Recognition of Hfq by a nanobody

The target is the RNA chaperone Hfq from a Planctomycetota bacterium. Its sequence is: MGTLPALKVFEEEISQLKKQVEGIRKKMKAAGPGPASADILNRYVGKRVAFALRNGQEVAATLVEHDRYNCLVETGDGQMVLLKHAIDTVKPLE

The starting binder is a nanobody, numbered here sequentially along its chain: QVQLQESGGGLVQAGGSLRLSCAASGTTVSTNNSGWYRQAPGKEREFVATILTDGRTVYADSVKGRFTISRDNAKNTVYLQMNSLKPEDTAVYYCAVHDLSRGYQTYWGQGTQVTVSS

Backbone model:
């Protein structure tokens, strides 16, 4: 006896959703740190740096990772995302 | 309800080793960034180590080569192996989990004391 028609449609929908999710996952992985491979900020990953923000504030933090638009940084209060367009200068500390 | 419970702290002589553990409930360590921070008397809390969702690790310069962060996803636990301990490593050590889905909302443990005698 075959599978009920409604169950077979449901199984196909699940399969299509799984493929869609896997495609999104691969696209996210392939997007990775795009132009960041040549980005001079790569030298500071893992280093404590001072970020001078265009609003006049300074953030001292360890640079964890960065992509085209953002820096993920560590402070004593946890992780924070700094927007690269809001950063004027970055200088090493230590 | 998120709860982080640190353990493994104590008194150790310089050059010794300790392993800290952070058992998490109400959040998942495999799908969030996790880290260790420390606060010495009279100082601001500072970053020590982080492990990202994809397994990459980042360390403060002061602990590189001596400390190793890791996690056990099946036990929902984050670890900090501390080798070649120095008196300046004396601090209260805090575990944290950063919930990526809510703007990096940070959950903190209660802290565990590490004291390194000379």
């Amino acid at each position: 006896m075959g599978t009920l028609p409604a169950l077979k449609v449901f199984e196909e929908e699940i399969s299509q959703l799984k493929k869609q999710v896997e495609g999104i996952r691969k696209k996210m992985k392939a997007a990775g740190p795009g132009p960041a491979s040549a980005d001079i900020l790569n030298r500071y990953v893992g280093k404590r740096v001072a970020f001078a923000l265009r609003n006049g504030q300074e953030v001292a933090a360890t640079l964890v990772e960065h992509d085209r638009y953002n820096c993920l940084v560590e402070t004593g209060d946890g992780q924070m995302v700094l927007l690269k367009h809001a950063i004027d200068t970055v200088k090493p500390l230590e | 309800q998120v709860q982080l419970q640190e353990s493994g702290g104590g008194l150790v002589q310089a050059g010794g080793s300790l392993r800290l553990s952070c058992a998490a409930s109400g959040t998942t360590v495999s799908t969030n960034n996790s880290g260790w921070y420390r606060q010495a008397p009279g100082k601001e809390r500072e970053f020590v180590a982080t492990i990202l969702t994809d397994g990459r690790t980042v360390y403060a310069d002061s602990v590189k080569g001596r400390f190793t962060i890791s996690r056990d996803n099946a036990k929902n636990t984050v670890y900090l192996q501390m080798n070649s301990l120095k008196p300046e490593d004396t601090a209260v050590y805090y575990c944290a989990v950063h919930d990526l889905s809510r703007g990096y909302q940070t959950y903190w443990g209660q802290g565990t004391q590490v004291t390194v005698s000379s």

The site on the target consists of strands bearing hydrophobic V64, L72 and V81, polar Q79 and acidic E65 and E74, together with the loop from T75 to G78. The binder's framework meets this loop through Y37, R45 and W108, while its CDRs lie over the strands. All structures and binding effects described here are model predictions, not experimental findings. Each variant is built on, and compared with, the best design so far, called the reference.

The predicted effect of V58K+Y59E on target engagement is a large reduction. In the reference, CDR2 residue V58 rests on target V64, and Y59 only grazes target G46. The variant has no reliable pose. A charged lysine probably suits the hydrophobic V64 poorly, but the two mutations cannot be separated.

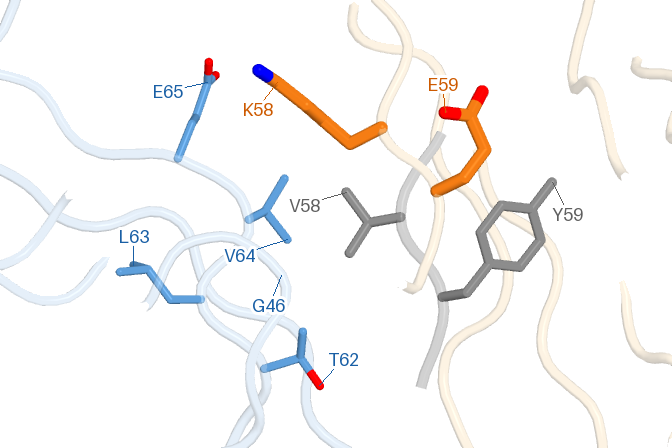
V58K+Y59E near target G46, V64 and E65, with old side chains gray, new ones orange and target residues blue. Here and below, any dashes link polar atoms that lie close in one sampled model; the text follows the consensus of the predictions, so the two can differ.

Swap in L100I and the binder is predicted to bind more strongly. Neither side chain at this CDR3 position touches the target consistently, so contacts do not explain the gain. The variant becomes the reference.

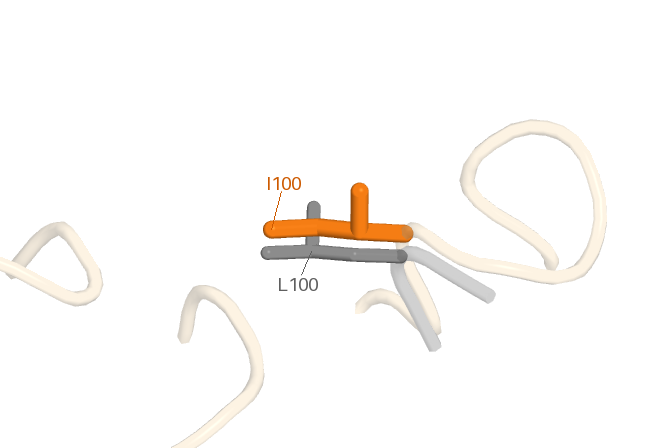
L100I, with no target residue close enough to draw.

R102K is expected to weaken binding. Neither basic residue holds a lasting contact, but nearby binder Y104 loses its packing on target L72 and V81. The arginine may help to position CDR3.

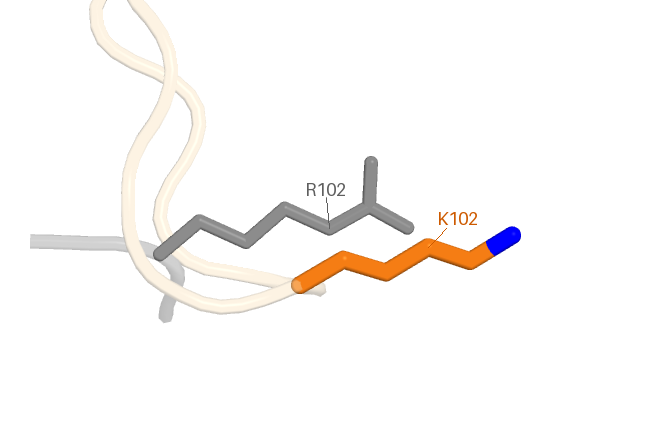
R102K, with the old binder laid onto the new pose and no target residue in range.

Within the binder, T28I+Q105K decreases predicted affinity. Both positions, in CDR1 and CDR3 respectively, lack stable target contacts before and after. Binder Y104 leaves target L72, which may outweigh the loss of an unfavorable approach between binder D61 and target E94.

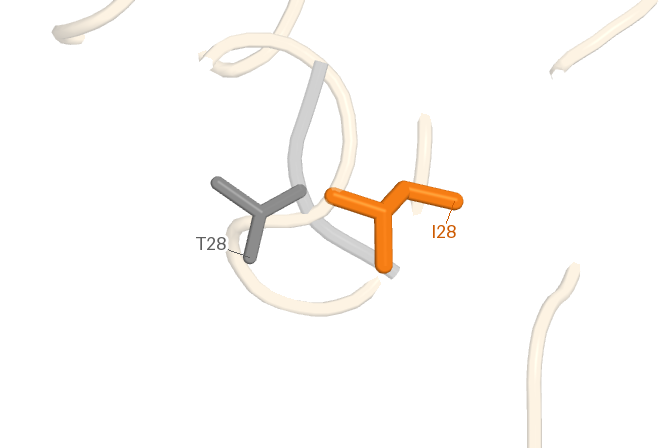
T28I, with the old binder laid onto the new pose and no target residue in range.

H98Y against the reference gives a large predicted advantage to the reference. The CDR3 histidine lies against target G78 and Q79, whereas the tyrosine variant cannot be placed with confidence. The larger ring may not fit so close to the target backbone.

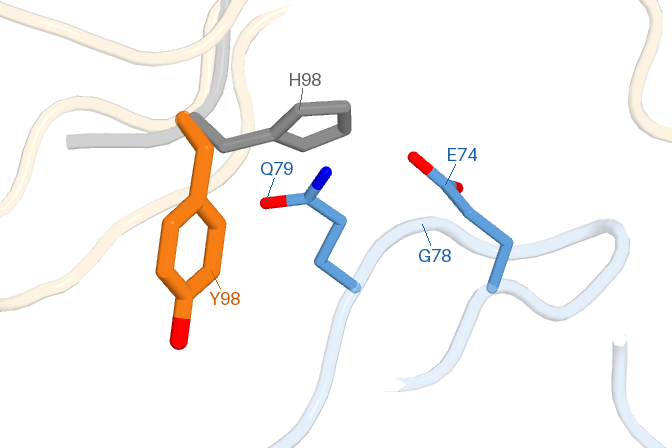
H98Y laid onto the earlier pose, near target E74, G78 and Q79.

If Y59T is applied, binding is predicted to go down. Threonine brushes target G46 just as tyrosine does, and binder K64 no longer sits near the like-charged target K47. Neither observation accounts for the loss, so the reference stands.

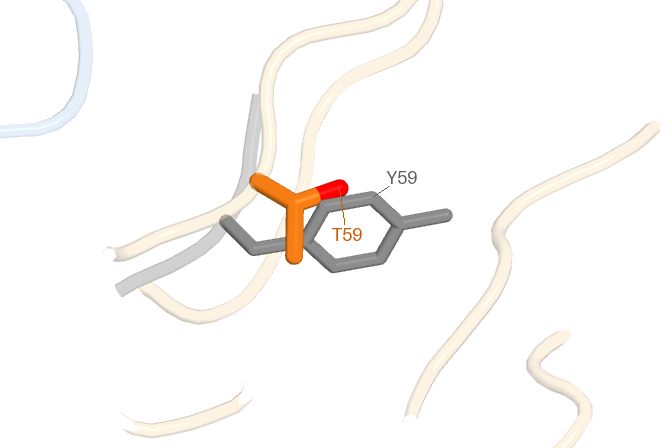
Y59T, with no target residue close enough to draw.

The modelled effect of D54S+H98T on engagement is an improvement. CDR2 position 54 has no regular contact in either form, and the smaller T98 keeps target Q79 but gives up G78. Binder R56 gains a hydrogen bond to the backbone of target V64, while binder D61 loses a salt bridge to target K47 and binder Y104 leaves target Q79. The new bond may contribute, though neither mutation can be credited alone. Both pass into the reference.

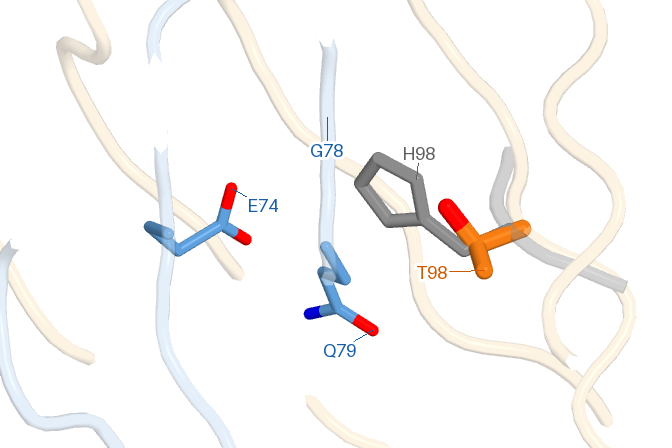
H98T beside target E74, G78 and Q79.

Swap in Y104F and the result is a weaker predicted binder. The CDR3 tyrosine covers target L72 and V81, but phenylalanine retains only V81, and binder T98 loses target Q79. The hydroxyl may help to seat the ring across this hydrophobic patch.

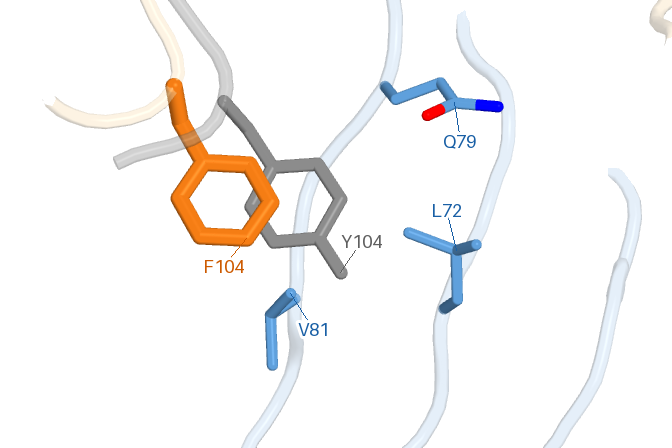
Y104F beside target L72, Q79 and V81.

L52F+V58F is expected to weaken binding greatly. Both original CDR2 side chains pack against target V64, and with two phenylalanines no dependable pose emerges. Hydrophobic character is preserved, so size or shape is the likelier problem, at either position or both.

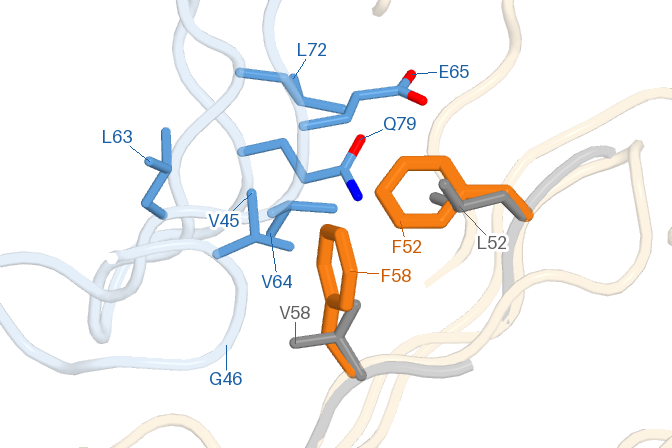
L52F+V58F laid onto the earlier pose, near target V64, E65 and L72.

Within the binder, T98H+T106S increases predicted affinity. The restored histidine reaches target G78 as well as Q79, and binder Y104 regains Q79. Serine 106 in CDR3 skims target D77, G78 and Q79, much as threonine skims the latter two. Fuller packing around Q79 is a plausible cause, although the mutations' shares are unknown. This variant becomes the reference.

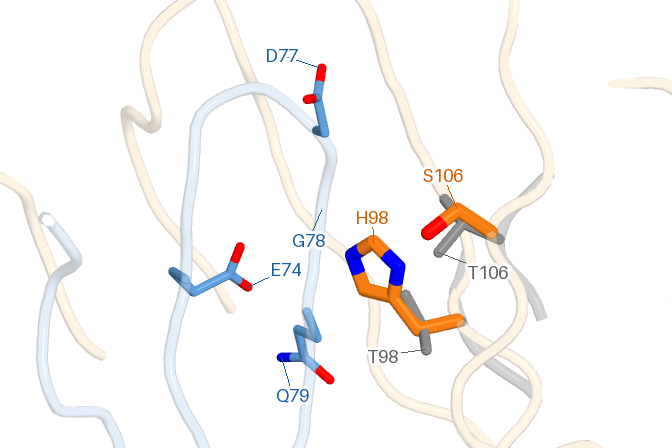
T98H+T106S beside target D77, G78 and Q79.

N33K against the reference strongly favors the reference in predicted binding. The CDR1 asparagine both packs against target Q79 and hydrogen bonds to it, while lysine yields no trustworthy pose. A long, charged chain probably cannot reproduce this close pairing of amides.

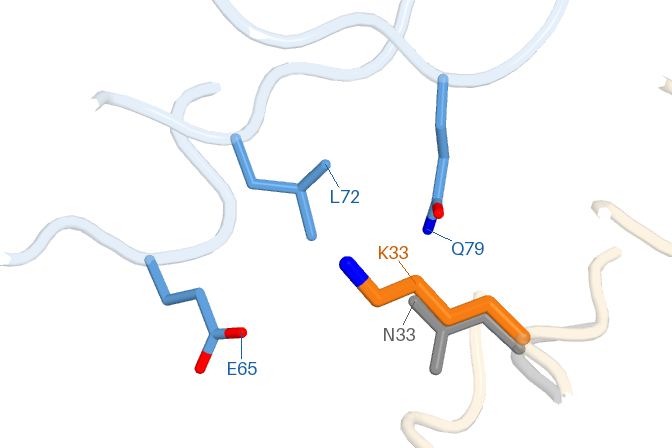
N33K laid onto the earlier pose, near target E65, L72 and Q79.

If N33T+S106P is applied, predicted binding falls sharply, and the pose becomes uncertain. Threonine is polar but may be too short to bond to target Q79 as N33 does. Proline could also distort the binder's backbone where S106 passes the target loop.

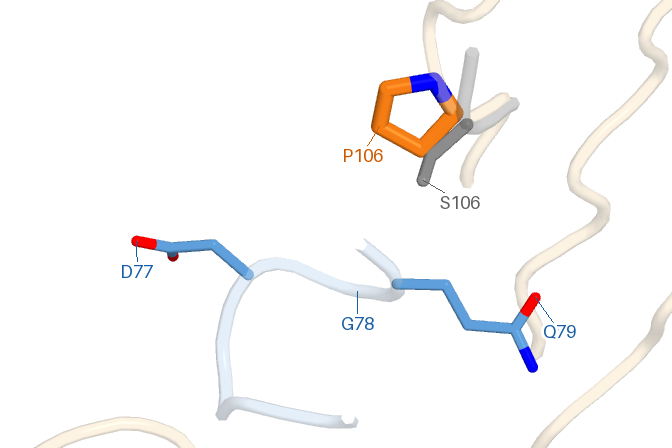
S106P laid onto the earlier pose, near target D77, G78 and Q79.

The computed effect of R56I on engagement is a large reduction. The CDR2 arginine donates a hydrogen bond to the backbone of target V64, whereas isoleucine merely grazes target E65. A short nonpolar side chain offers neither a donor nor a charge to complement this acidic edge, which probably explains the loss.

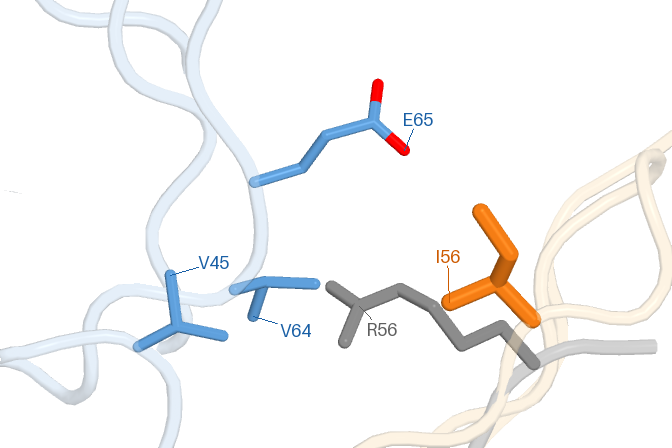
R56I beside target V45, V64 and E65.

Swap in R56I+S106T and the binder is predicted to be much weaker, with no credible pose. The arginine's bond to target V64 is again removed, and threonine replaces a serine in only light contact with the target loop. Since R56I alone causes a large loss, little can be inferred about S106T.

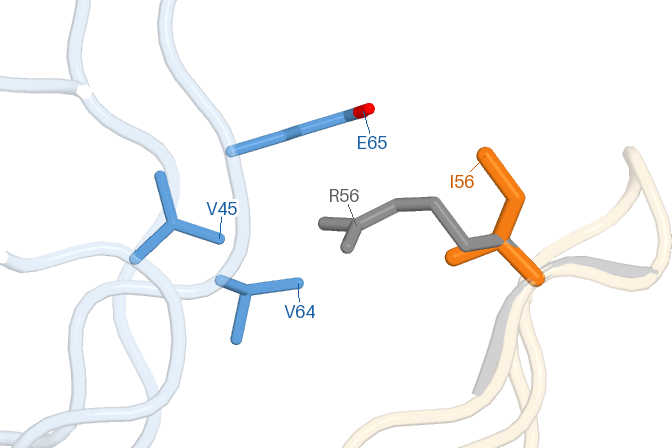
R56I laid onto the earlier pose, near target V45, V64 and E65.

T50Q is expected to weaken binding severely. CDR2 residue T50 packs on target V64 and E74 and hydrogen bonds to E74 and Q79. Glutamine can also form hydrogen bonds, but it gives no settled pose, probably because it is too long for this space.

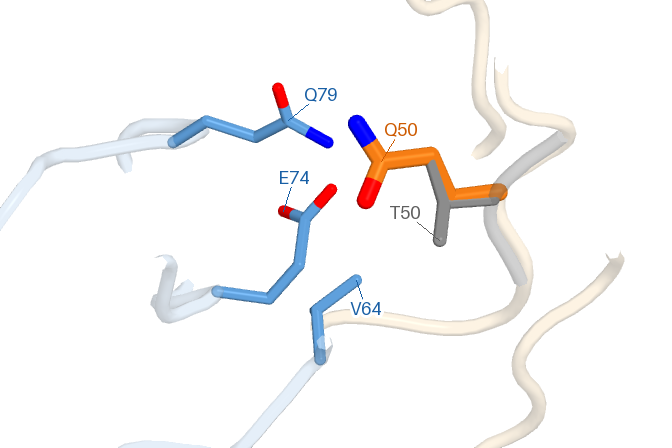
T50Q laid onto the earlier pose, near target V64, E74 and Q79.

Within the binder, T50F greatly decreases predicted affinity and leaves the pose unresolved. Phenylalanine adds bulk and removes the hydroxyl that serves target E74 and Q79, and either change could be responsible.

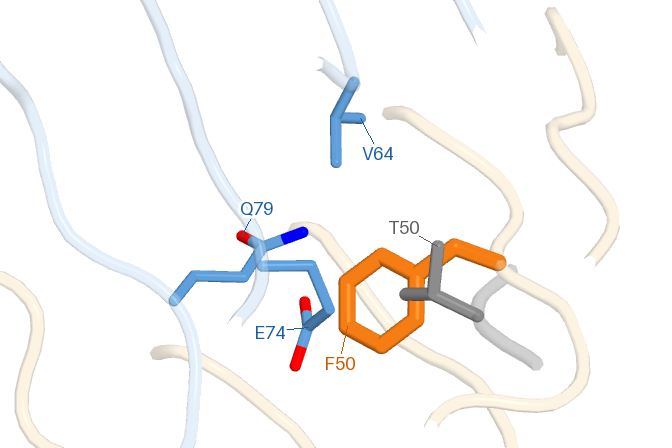
T50F with target V64, E74 and Q79.

L52Y against the reference gives the reference a wide predicted lead. Leucine's packing on target V64 gives way to an uncertain pose. Together with L52F+V58F, this suggests that an aromatic ring fits position 52 poorly.

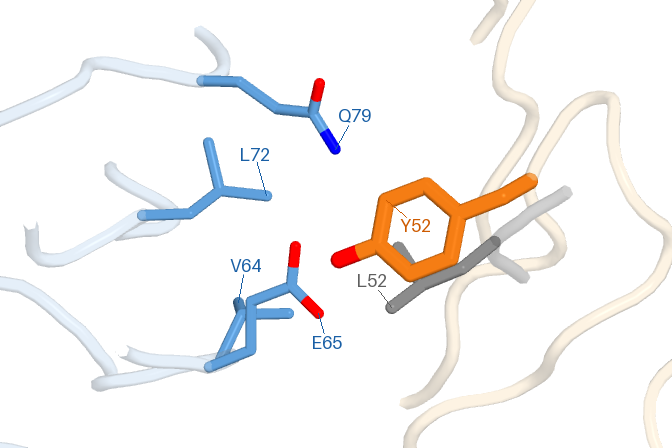
L52Y with target V64, E65, L72 and Q79.

If T50V is applied, predicted binding drops steeply, with no reliable pose. Valine is nearly the same shape as threonine but has a methyl in place of the hydroxyl. The bonds to target E74 and Q79 therefore appear to matter in their own right, and the glutamine result suggests that they must come from a short side chain.

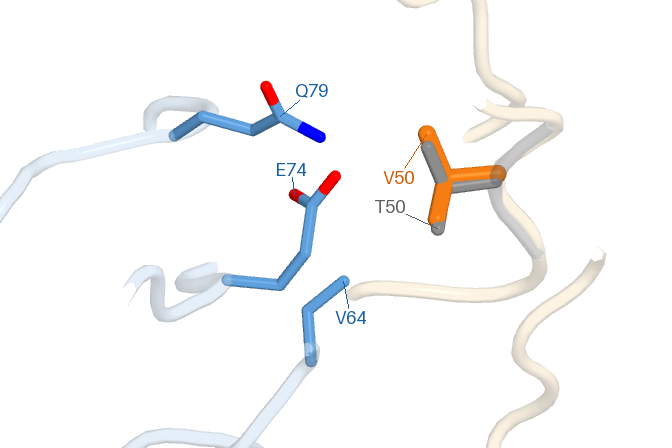
T50V laid onto the earlier pose, near target V64, E74 and Q79.

The predicted effect of N33I+L52P on engagement is a large reduction, and the variant cannot be positioned confidently. Isoleucine lacks the amide with which N33 bonds to target Q79. Proline removes the leucine that rests on target V64 and may bend CDR2. Either could explain the result.

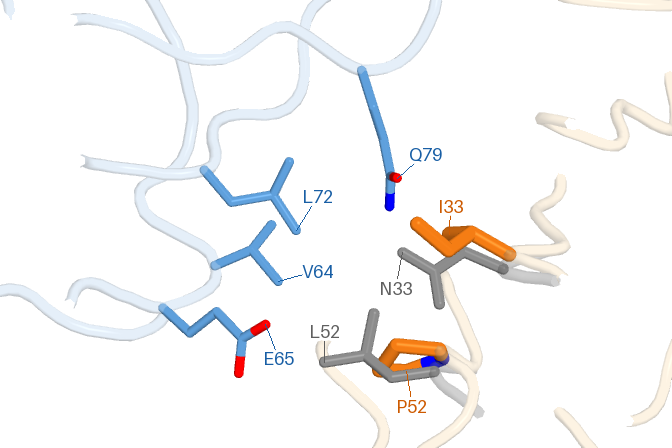
N33I+L52P laid onto the earlier pose, near target V64, L72 and Q79.

The best design overall is the reference established by T98H+T106S, which differs from the start by D54S+L100I+T106S. It is predicted to bind far better than the start, with moderate confidence in its interface. None of the three changed residues makes a firm target contact, so their benefit may be indirect. Its sequence is: QVQLQESGGGLVQAGGSLRLSCAASGTTVSTNNSGWYRQAPGKEREFVATILTSGRTVYADSVKGRFTISRDNAKNTVYLQMNSLKPEDTAVYYCAVHDISRGYQSYWGQGTQVTVSS

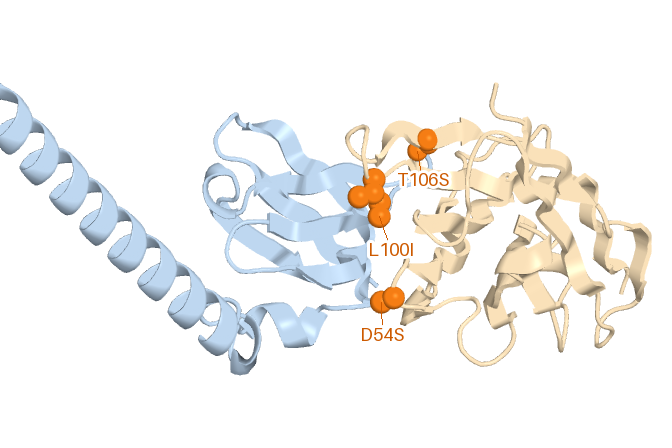
The final complex, with the target pale blue, the binder pale orange and side chains that differ from the start as orange spheres.

The predictions favor a binder that meets target E74 and Q79 with compact polar groups, a threonine hydroxyl at position 50 and an asparagine amide at 33. Around target V64 they favor the aliphatic L52 and V58, with R56 bonding to the backbone. In CDR3 they favor tyrosine at 104 over target L72, Q79 and V81, and histidine at 98 against G78 and Q79, although threonine is tolerated there alongside D54S.

The binder's framework completes the modelled interface, with Y37 bonding to target E74, R45 pairing with D77, F47 resting on T62 and E74, and W108 covering D77 and G78. These positions are not varied, so their preferences remain unknown. The predictions argue against aromatic bulk at binder positions 50, 52 and 98, against removing the polar groups at 33, 50, 56 and 104, and against lengthening the side chains at 33 and 50.